How does a small helical protein grip a surface where exposed leucines and aromatic rings lie among hydroxyls and acidic side chains? It must cover the greasy patches without stranding the polar groups beside them. That is the problem at this site on a putative adenylate kinase from Methanobacteriaceae. All structures and binding outcomes here are computed predictions, not laboratory measurements.

The target: MMIIITGTPGTGKTTVTKILKNKINAKLISINSLLESYDLTLGTDEVRGYKIVDTIEMIPIVNKIRKECGDNLLIFEGHLAQDYPSSDMVVVLRCNPDILKKRLDSRNWPEKKVKENVSAEILGVCTSESYETYGDIVQEVETSNLTPDEVADILIDIINKKIEYPLGIIDYLGDYFTYLD

The starting 70-residue minibinder: RKEVFKVLYTLEEIYVTKGDKDKAAETYLHITKLQVKDPDYTKDEVREDVKKGQELYPDVDYSDVLKALD

The two are predicted to dock like this:
Amino acid sequence: MMIIITGTPGTGKTTVTKILKNKINAKLISINSLLESYDLTLGTDEVRGYKIVDTIEMIPIVNKIRKECGDNLLIFEGHLAQDYPSSDMVVVLRCNPDILKKRLDSRNWPEKKVKENVSAEILGVCTSESYETYGDIVQEVETSNLTPDEVADILIDIINKKIEYPLGIIDYLGDYFTYLD
Amino acid sequence: RKEVFKVLYTLEEIYVTKGDKDKAAETYLHITKLQVKDPDYTKDEVREDVKKGQELYPDVDYSDVLKALD
Repeated sequence: MMIIITGTPGTGKTTVTKILKNKINAKLISINSLLESYDLTLGTDEVRGYKIVDTIEMIPIVNKIRKECGDNLLIFEGHLAQDYPSSDMVVVLRCNPDILKKRLDSRNWPEKKVKENVSAEILGVCTSESYETYGDIVQEVETSNLTPDEVADILIDIINKKIEYPLGIIDYLGDYFTYLD
Repeated sequence: RKEVFKVLYTLEEIYVTKGDKDKAAETYLHITKLQVKDPDYTKDEVREDVKKGQELYPDVDYSDVLKALD
């Protein structure tokens, strides 16, 4: 079984998936670890300040790792992990835009990069991109007022099919529309 | 920025598929509000999209968008 955990930078994907891996003894891969281990970078997105990933070359690498996992759970984490087209589950972590801005401000990023990522969360870019590949099986977890441990417990319940969080419930556009220029 | 509008039309589609016509209509209204401010959209293009919105979502008030096009 494979699960993608995606979301805007600052939603807690890395921390949550490390906790999740340890709770259920899963294998964890990330976009960043793949970029470090393989030559998958095509360039840099100057607007959002993140690396452009070669998804054509990424797919066979992830397929090989998945085959090596056998019946074990594979977690694929990253803000572009949804570009992999054959996952069994996809969860988008969502975060209140005001909380997200505070988290990103602590990273010493340029103000423009912070604004673009907060705007992406308001627009639901990761959900939209996930929906284009996976349709209505995409789930969304609101993380704003939860600890990483609580989010990991919710993800365990999703993996065990005890609960579903269908997309279309979390909506920041209405309340944060004026933050878009 | 045509990519922003692609994302928003995808959000509208998500709400339509879920049967949430109120959120679909609100999303469409937000699209037209952003189009008014976008230099890549002519006033006539926005007026045409408002007309489509009035047919799709007849309970939505587009008067603020239409005033901005005058």

Each candidate is made from the template, the best design so far, and compared with it. Residues belong to the binder unless marked as the target's.

## Candidate 1

Q: V7 rests against target L123, V125 and S128, and H30 against target L173 and F177. Should V7->A + H30->L go into affinity maturation?

A: No; predicted binding falls sharply. A7 only grazes the target, while L30 keeps histidine's partners. Lost packing or the missing imidazole could be responsible.

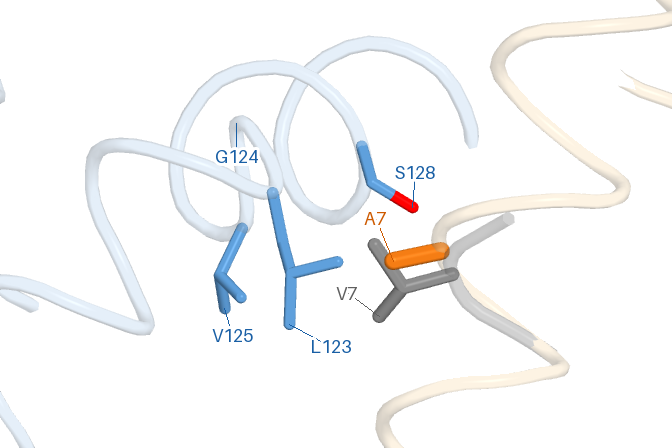
V7->A beside target L123, V125 and S128, with the old side chain gray, the new one orange and target residues blue. Each close-up shows one of several predicted models, with close polar atoms joined by dashes; the text goes by what most predictions agree on, which may be fewer bonds.

## Candidate 2

Q: T10 meets target S128 and Y131, T17 brushes that tyrosine, and H30 and L34 share target F177. Would T10->N + T17->I + H30->S + L34->R make a stronger or weaker binder?

A: Much weaker, by prediction. No reliable binding arrangement emerges, so contacts cannot explain the loss.

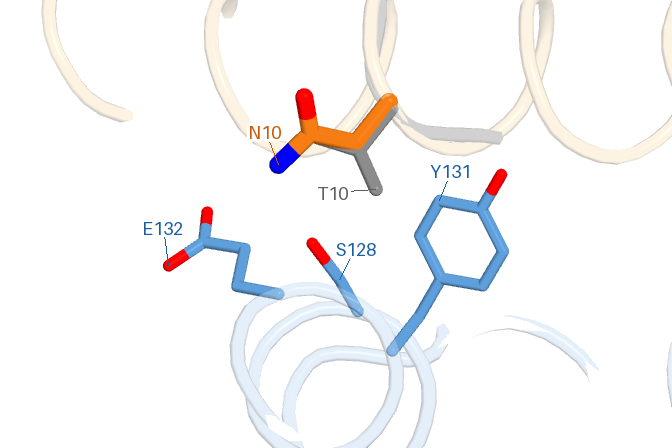
T10->N, laid onto the earlier design's pose, near target S128, Y131 and E132.

## Candidate 3

Q: V4 touches target L123, and T17 just reaches target Y131. True or false: V4->W + T17->F strengthens binding?

A: False; predicted binding is essentially unchanged, and the template stays. W4 adds target S119 and L180, and F17 meets target D136, so extra contact alone seems insufficient.

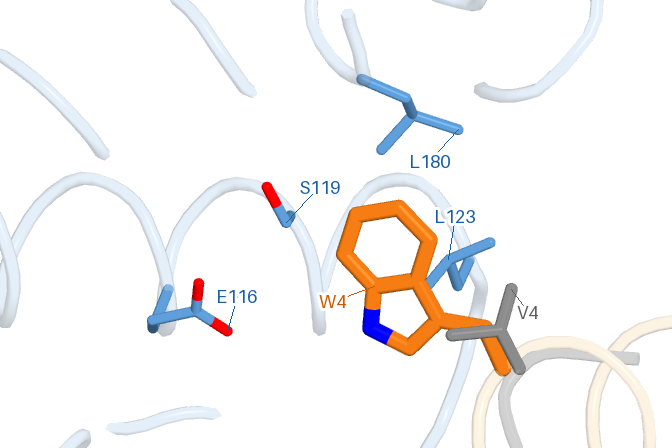
V4->W beside target S119, L123 and L180.

## Candidate 4

Q: In helix 1, Y15 lies on target G168, and T17 skims target Y131. Which binds more tightly, Y15->F + T17->N or the template?

A: The candidate is predicted to, and it becomes the template. F15 contacts target G168 and D171, N17 hydrogen-bonds to target Y131, and L11 gains target L173, though K18 loosens from target L167. The amide may suit the tyrosine hydroxyl, but either mutation could supply the gain.

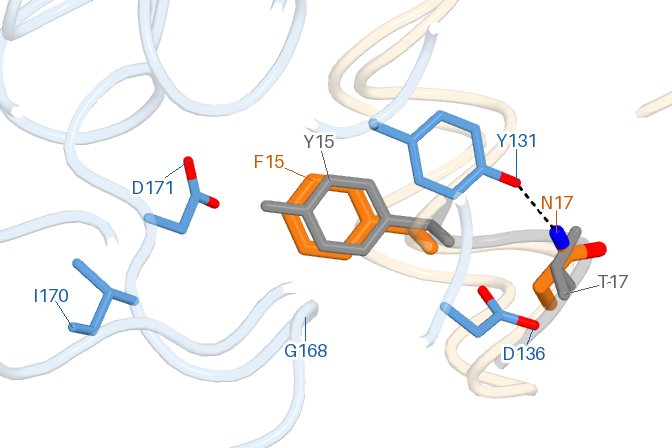
Y15->F + T17->N near target Y131, G168 and D171.

## Candidate 5

Q: I14 sits against target Y131 and L167, and F15 against target G168 and D171. Is I14->V + F15->V worth carrying forward?

A: No; it severely undermines modelled binding and leaves the binder's placement uncertain. Two valines may be too small to cover this patch.

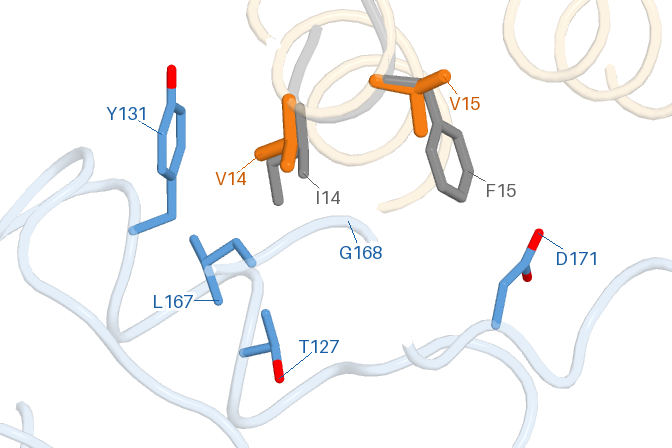
I14->V + F15->V near target Y131, L167, G168 and D171.

## Candidate 6

Q: In helix 2, H30 and L34 both touch target F177. Would you expect H30->W + L34->F to bind more strongly or more weakly?

A: More weakly, the prediction says. Both rings keep their predecessors' partners, but L11 loses target L173 and K33 loses target F177. The added bulk may displace these neighbours.

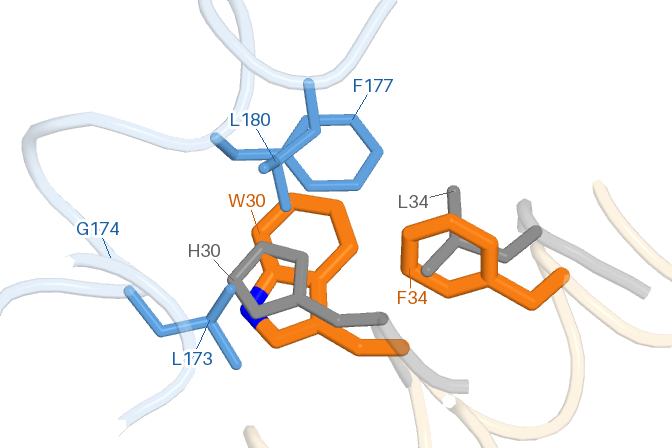
H30->W + L34->F beside target L173 and F177.

## Candidate 7

Q: T10 contacts target S128 and Y131, and L34 contacts target F177. True or false: T10->S + L34->R improves binding?

A: False; computed binding gets far weaker. S10 hydrogen-bonds to target S128 but leaves the tyrosine, and R34 merely brushes target L180. Losing contact with both aromatic rings probably outweighs the new bond.

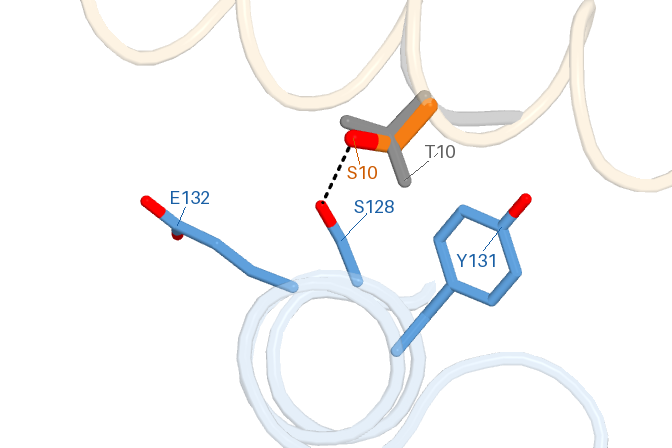
T10->S beside target S128, Y131 and E132.

## Candidate 8

Q: K18 skims the target loop from P166 to I169, and H30 meets target L173 and F177. Compare K18->M + H30->V with the template: which holds tighter?

A: The template, as modelled. M18 settles on target L167 and V30 keeps both partners, but L11 loses target L173, and K23 trades its salt bridge with target D171 for backbone hydrogen bonds. These indirect shifts may explain the decline.

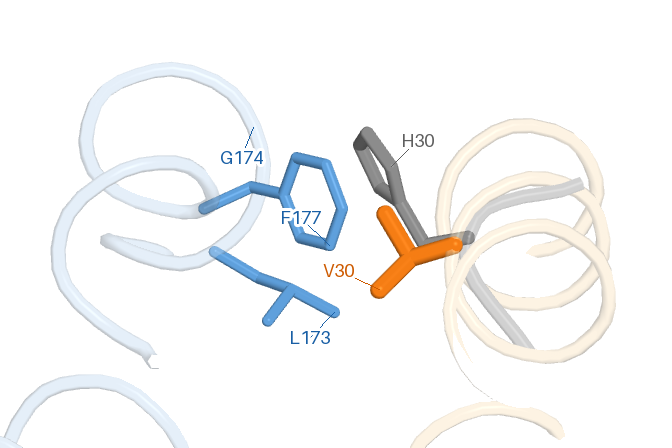
H30->V beside target L173, G174 and F177.

## Candidate 9

Q: I14 touches target Y131 and L167, while E26 sits near the like-charged target D171. Does I14->F + E26->N belong in the next round?

A: No; predicted affinity drops steeply, although the repulsion is gone. F14 adds target G168, but V7, T10 and L11 each lose packing, suggesting that the ring unsettles helix 1.

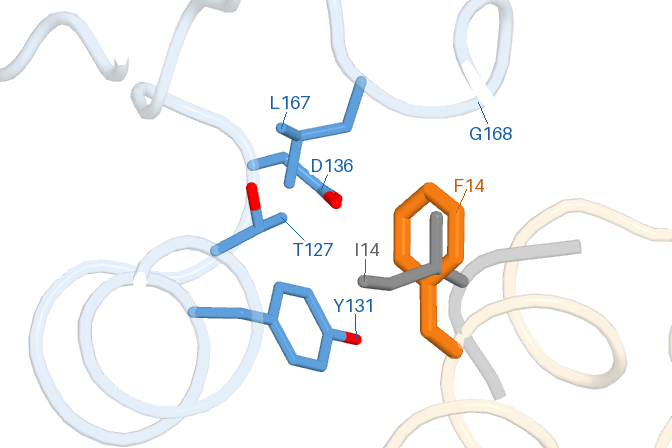
I14->F beside target Y131, L167 and G168.

## Candidate 10

Q: L8 touches target L123 and L173, T10 target S128 and Y131, F15 target G168 and D171, and K33 target F177. Is the binder stronger or weaker with L8->I + T10->L + F15->D + K33->D?

A: Far weaker in the prediction, with no dependable placement. An aspartate near target D171 could be repelled, though no mutation can be singled out.

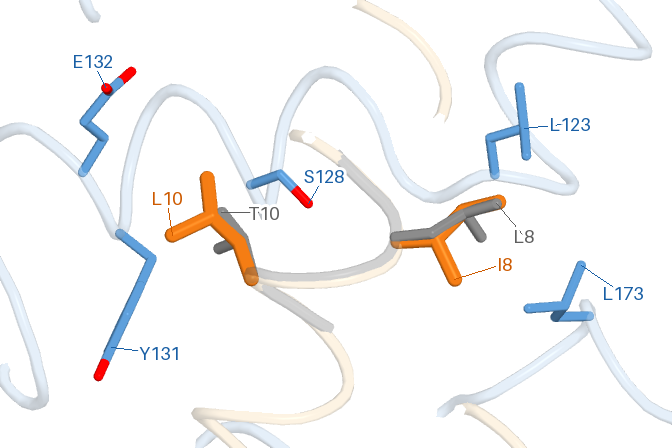
T10->L + L8->I near target L123, S128, Y131 and L173.

## Candidate 11

Q: E13 hydrogen-bonds to target Y131, and F15 covers target G168 and D171. True or false: E13->Y + F15->R tightens binding?

A: False; expected binding is much weaker, and the complex is too uncertain to read. Giving up both a carboxylate and a flat nonpolar face may be costly.

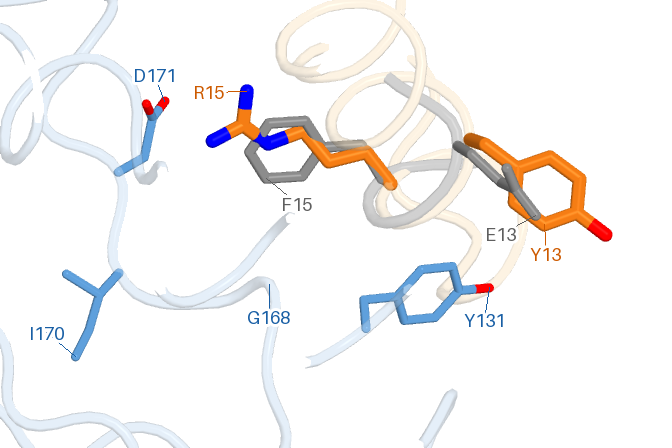
F15->R + E13->Y near target Y131, G168 and D171.

## Candidate 12

Q: V7 and T10 share target S128, H30 touches target L173 and F177, and Q54 in helix 3 has no lasting target contact. Which binds better, the template or V7->I + T10->S + H30->K + Q54->M?

A: The template, by a wide predicted margin. The candidate has no trustworthy docked position, leaving the cause unresolved.

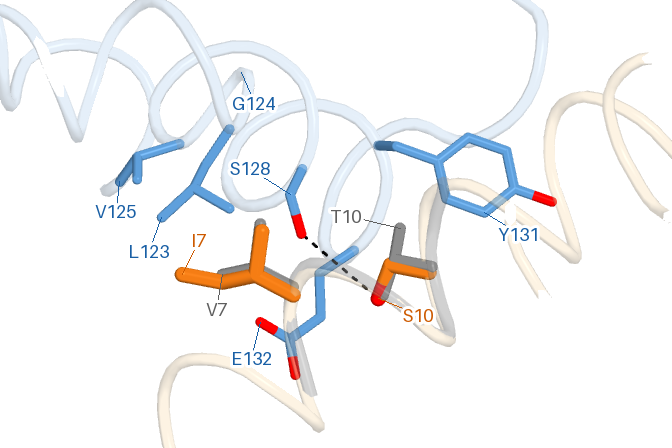
V7->I + T10->S near target L123, V125, S128 and Y131.

## Candidate 13

Q: V7 lies on target L123, V125 and S128, and E26 is near target D171. Should V7->E + E26->R advance?

A: No; computed binding suffers badly. R26 forms a salt bridge with target D171, but K23 loses its own. E7 holds only target V125 and approaches the acidic target E129, probably a poor setting for a carboxylate.

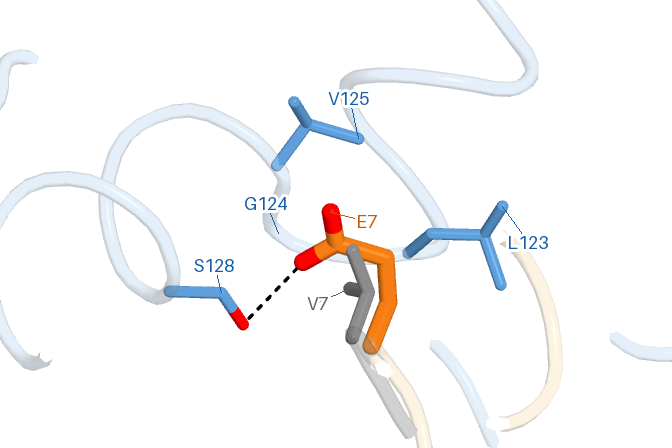
V7->E beside target L123, V125 and S128.

## Candidate 14

Q: V7 contacts target L123, V125 and S128, and T10, a turn along, contacts target S128 and Y131. Would V7->A + T10->N give a stronger or weaker binder?

A: Stronger, by prediction, and this becomes the template. A7 makes only light contact, while N10 keeps threonine's partners and hydrogen-bonds to target S128 and E132. E3 gains a salt bridge with target R48. Alanine may give the amide room to settle. Each mutation appeared earlier in a losing candidate, so context seems to matter.

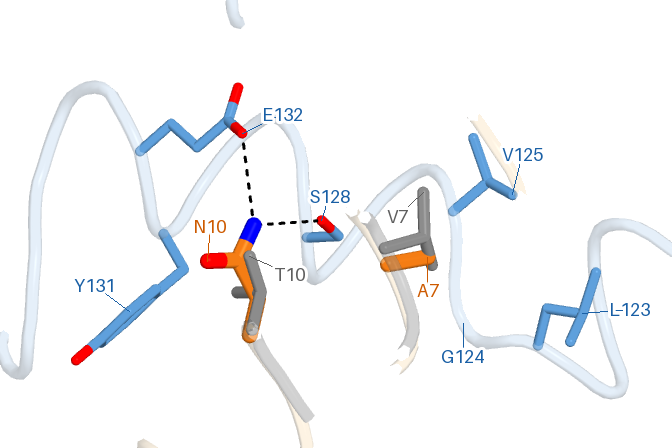
T10->N + V7->A near target L123, V125, S128, Y131 and E132.

## Candidate 15

Q: V4 touches target L123, K6 pairs with target E132, L8 meets target L123 and L173, and A25 has no steady partner. True or false: V4->T + K6->R + L8->A + A25->G strengthens binding?

A: True; predicted binding improves, and all four mutations enter the template. T4 and R6 preserve the old contacts, while A8 hardly reaches target L173. A7 now rests on target L123, and H30 on target G174. Trimming position 8 may let the helices sit closer, though its effect is not isolated.

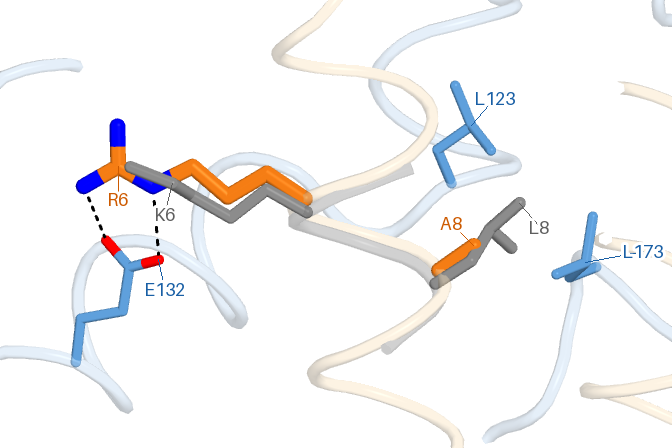
K6->R + L8->A near target L123, E132 and L173.

## Candidate 16

Q: R6 pairs with target E132, I14 touches target Y131 and L167, K18 hydrogen-bonds to target G168's backbone, and H30 meets target G174 and F177. Which binds more tightly, R6->S + I14->L + K18->E + H30->L or the template?

A: The template is predicted to, by far. Both leucines still pack, but S6 loses the salt bridge and E18 the backbone bond. Removing positive charge likely hurts at this acidic site.

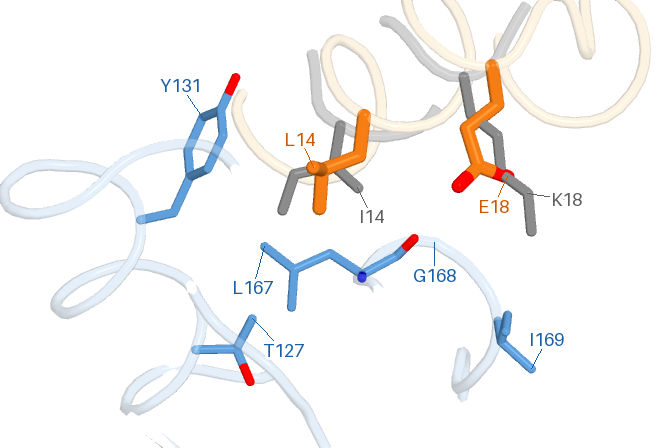
I14->L + K18->E near target Y131, L167 and G168.

## Candidate 17

Q: F5 has no regular target contact, N10 hydrogen-bonds to target S128 and E132, E13 bonds to target Y131, and H30 touches target G174 and F177. Should F5->Y + N10->T + E13->D + H30->F be adopted?

A: No; modelled binding weakens greatly. F30 spreads over target L123, L173, F177 and L180, but T10 loses target E132, and the shorter D13 keeps its hydrogen bond without the packing. The broader greasy contact apparently cannot compensate.

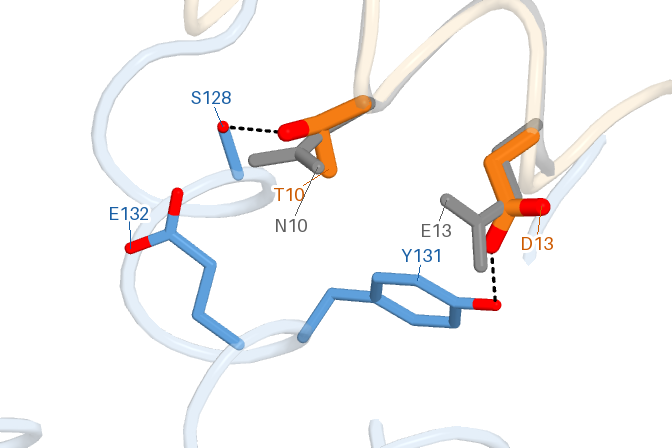
N10->T + E13->D near target S128, Y131 and E132.

## What this target wants

Candidate 15 is the best design, with a confidently modelled interface and far better predicted binding than the start. It carries V4->T + K6->R + V7->A + L8->A + T10->N + Y15->F + T17->N + A25->G.

Its sequence: RKETFRAAYNLEEIFVNKGDKDKAGETYLHITKLQVKDPDYTKDEVREDVKKGQELYPDVDYSDVLKALD

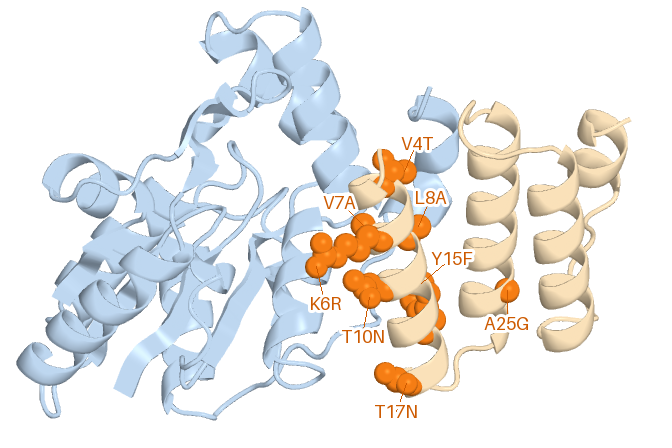
The final complex, with the target pale blue, the binder pale orange and side chains that differ from the start as orange spheres.

The predictions favor a first helix with compact residues at 4, 7 and 8, near target L123, V125 and L173, and well-placed polar groups. E3 pairs with target R48, R6 with target E132, and N10 with target S128 and E132, while E13 and N17 hydrogen-bond to target Y131. Nonpolar L11, I14 and F15 cover the target stretch from L167 to L173, with K18 and K23 supplying positive charge nearby. On helix 2, H30, K33 and L34 gather around target F177.

The predictions disfavor acids at 7 or 18, small or charged residues at 15, arginine at 34, and bigger rings at 14, 30 or 34. Every candidate replacing I14 or H30 fares worse. Because mutations always come in groups, these preferences are inferences, but together they favor a close fit with matched polar partners over added bulk.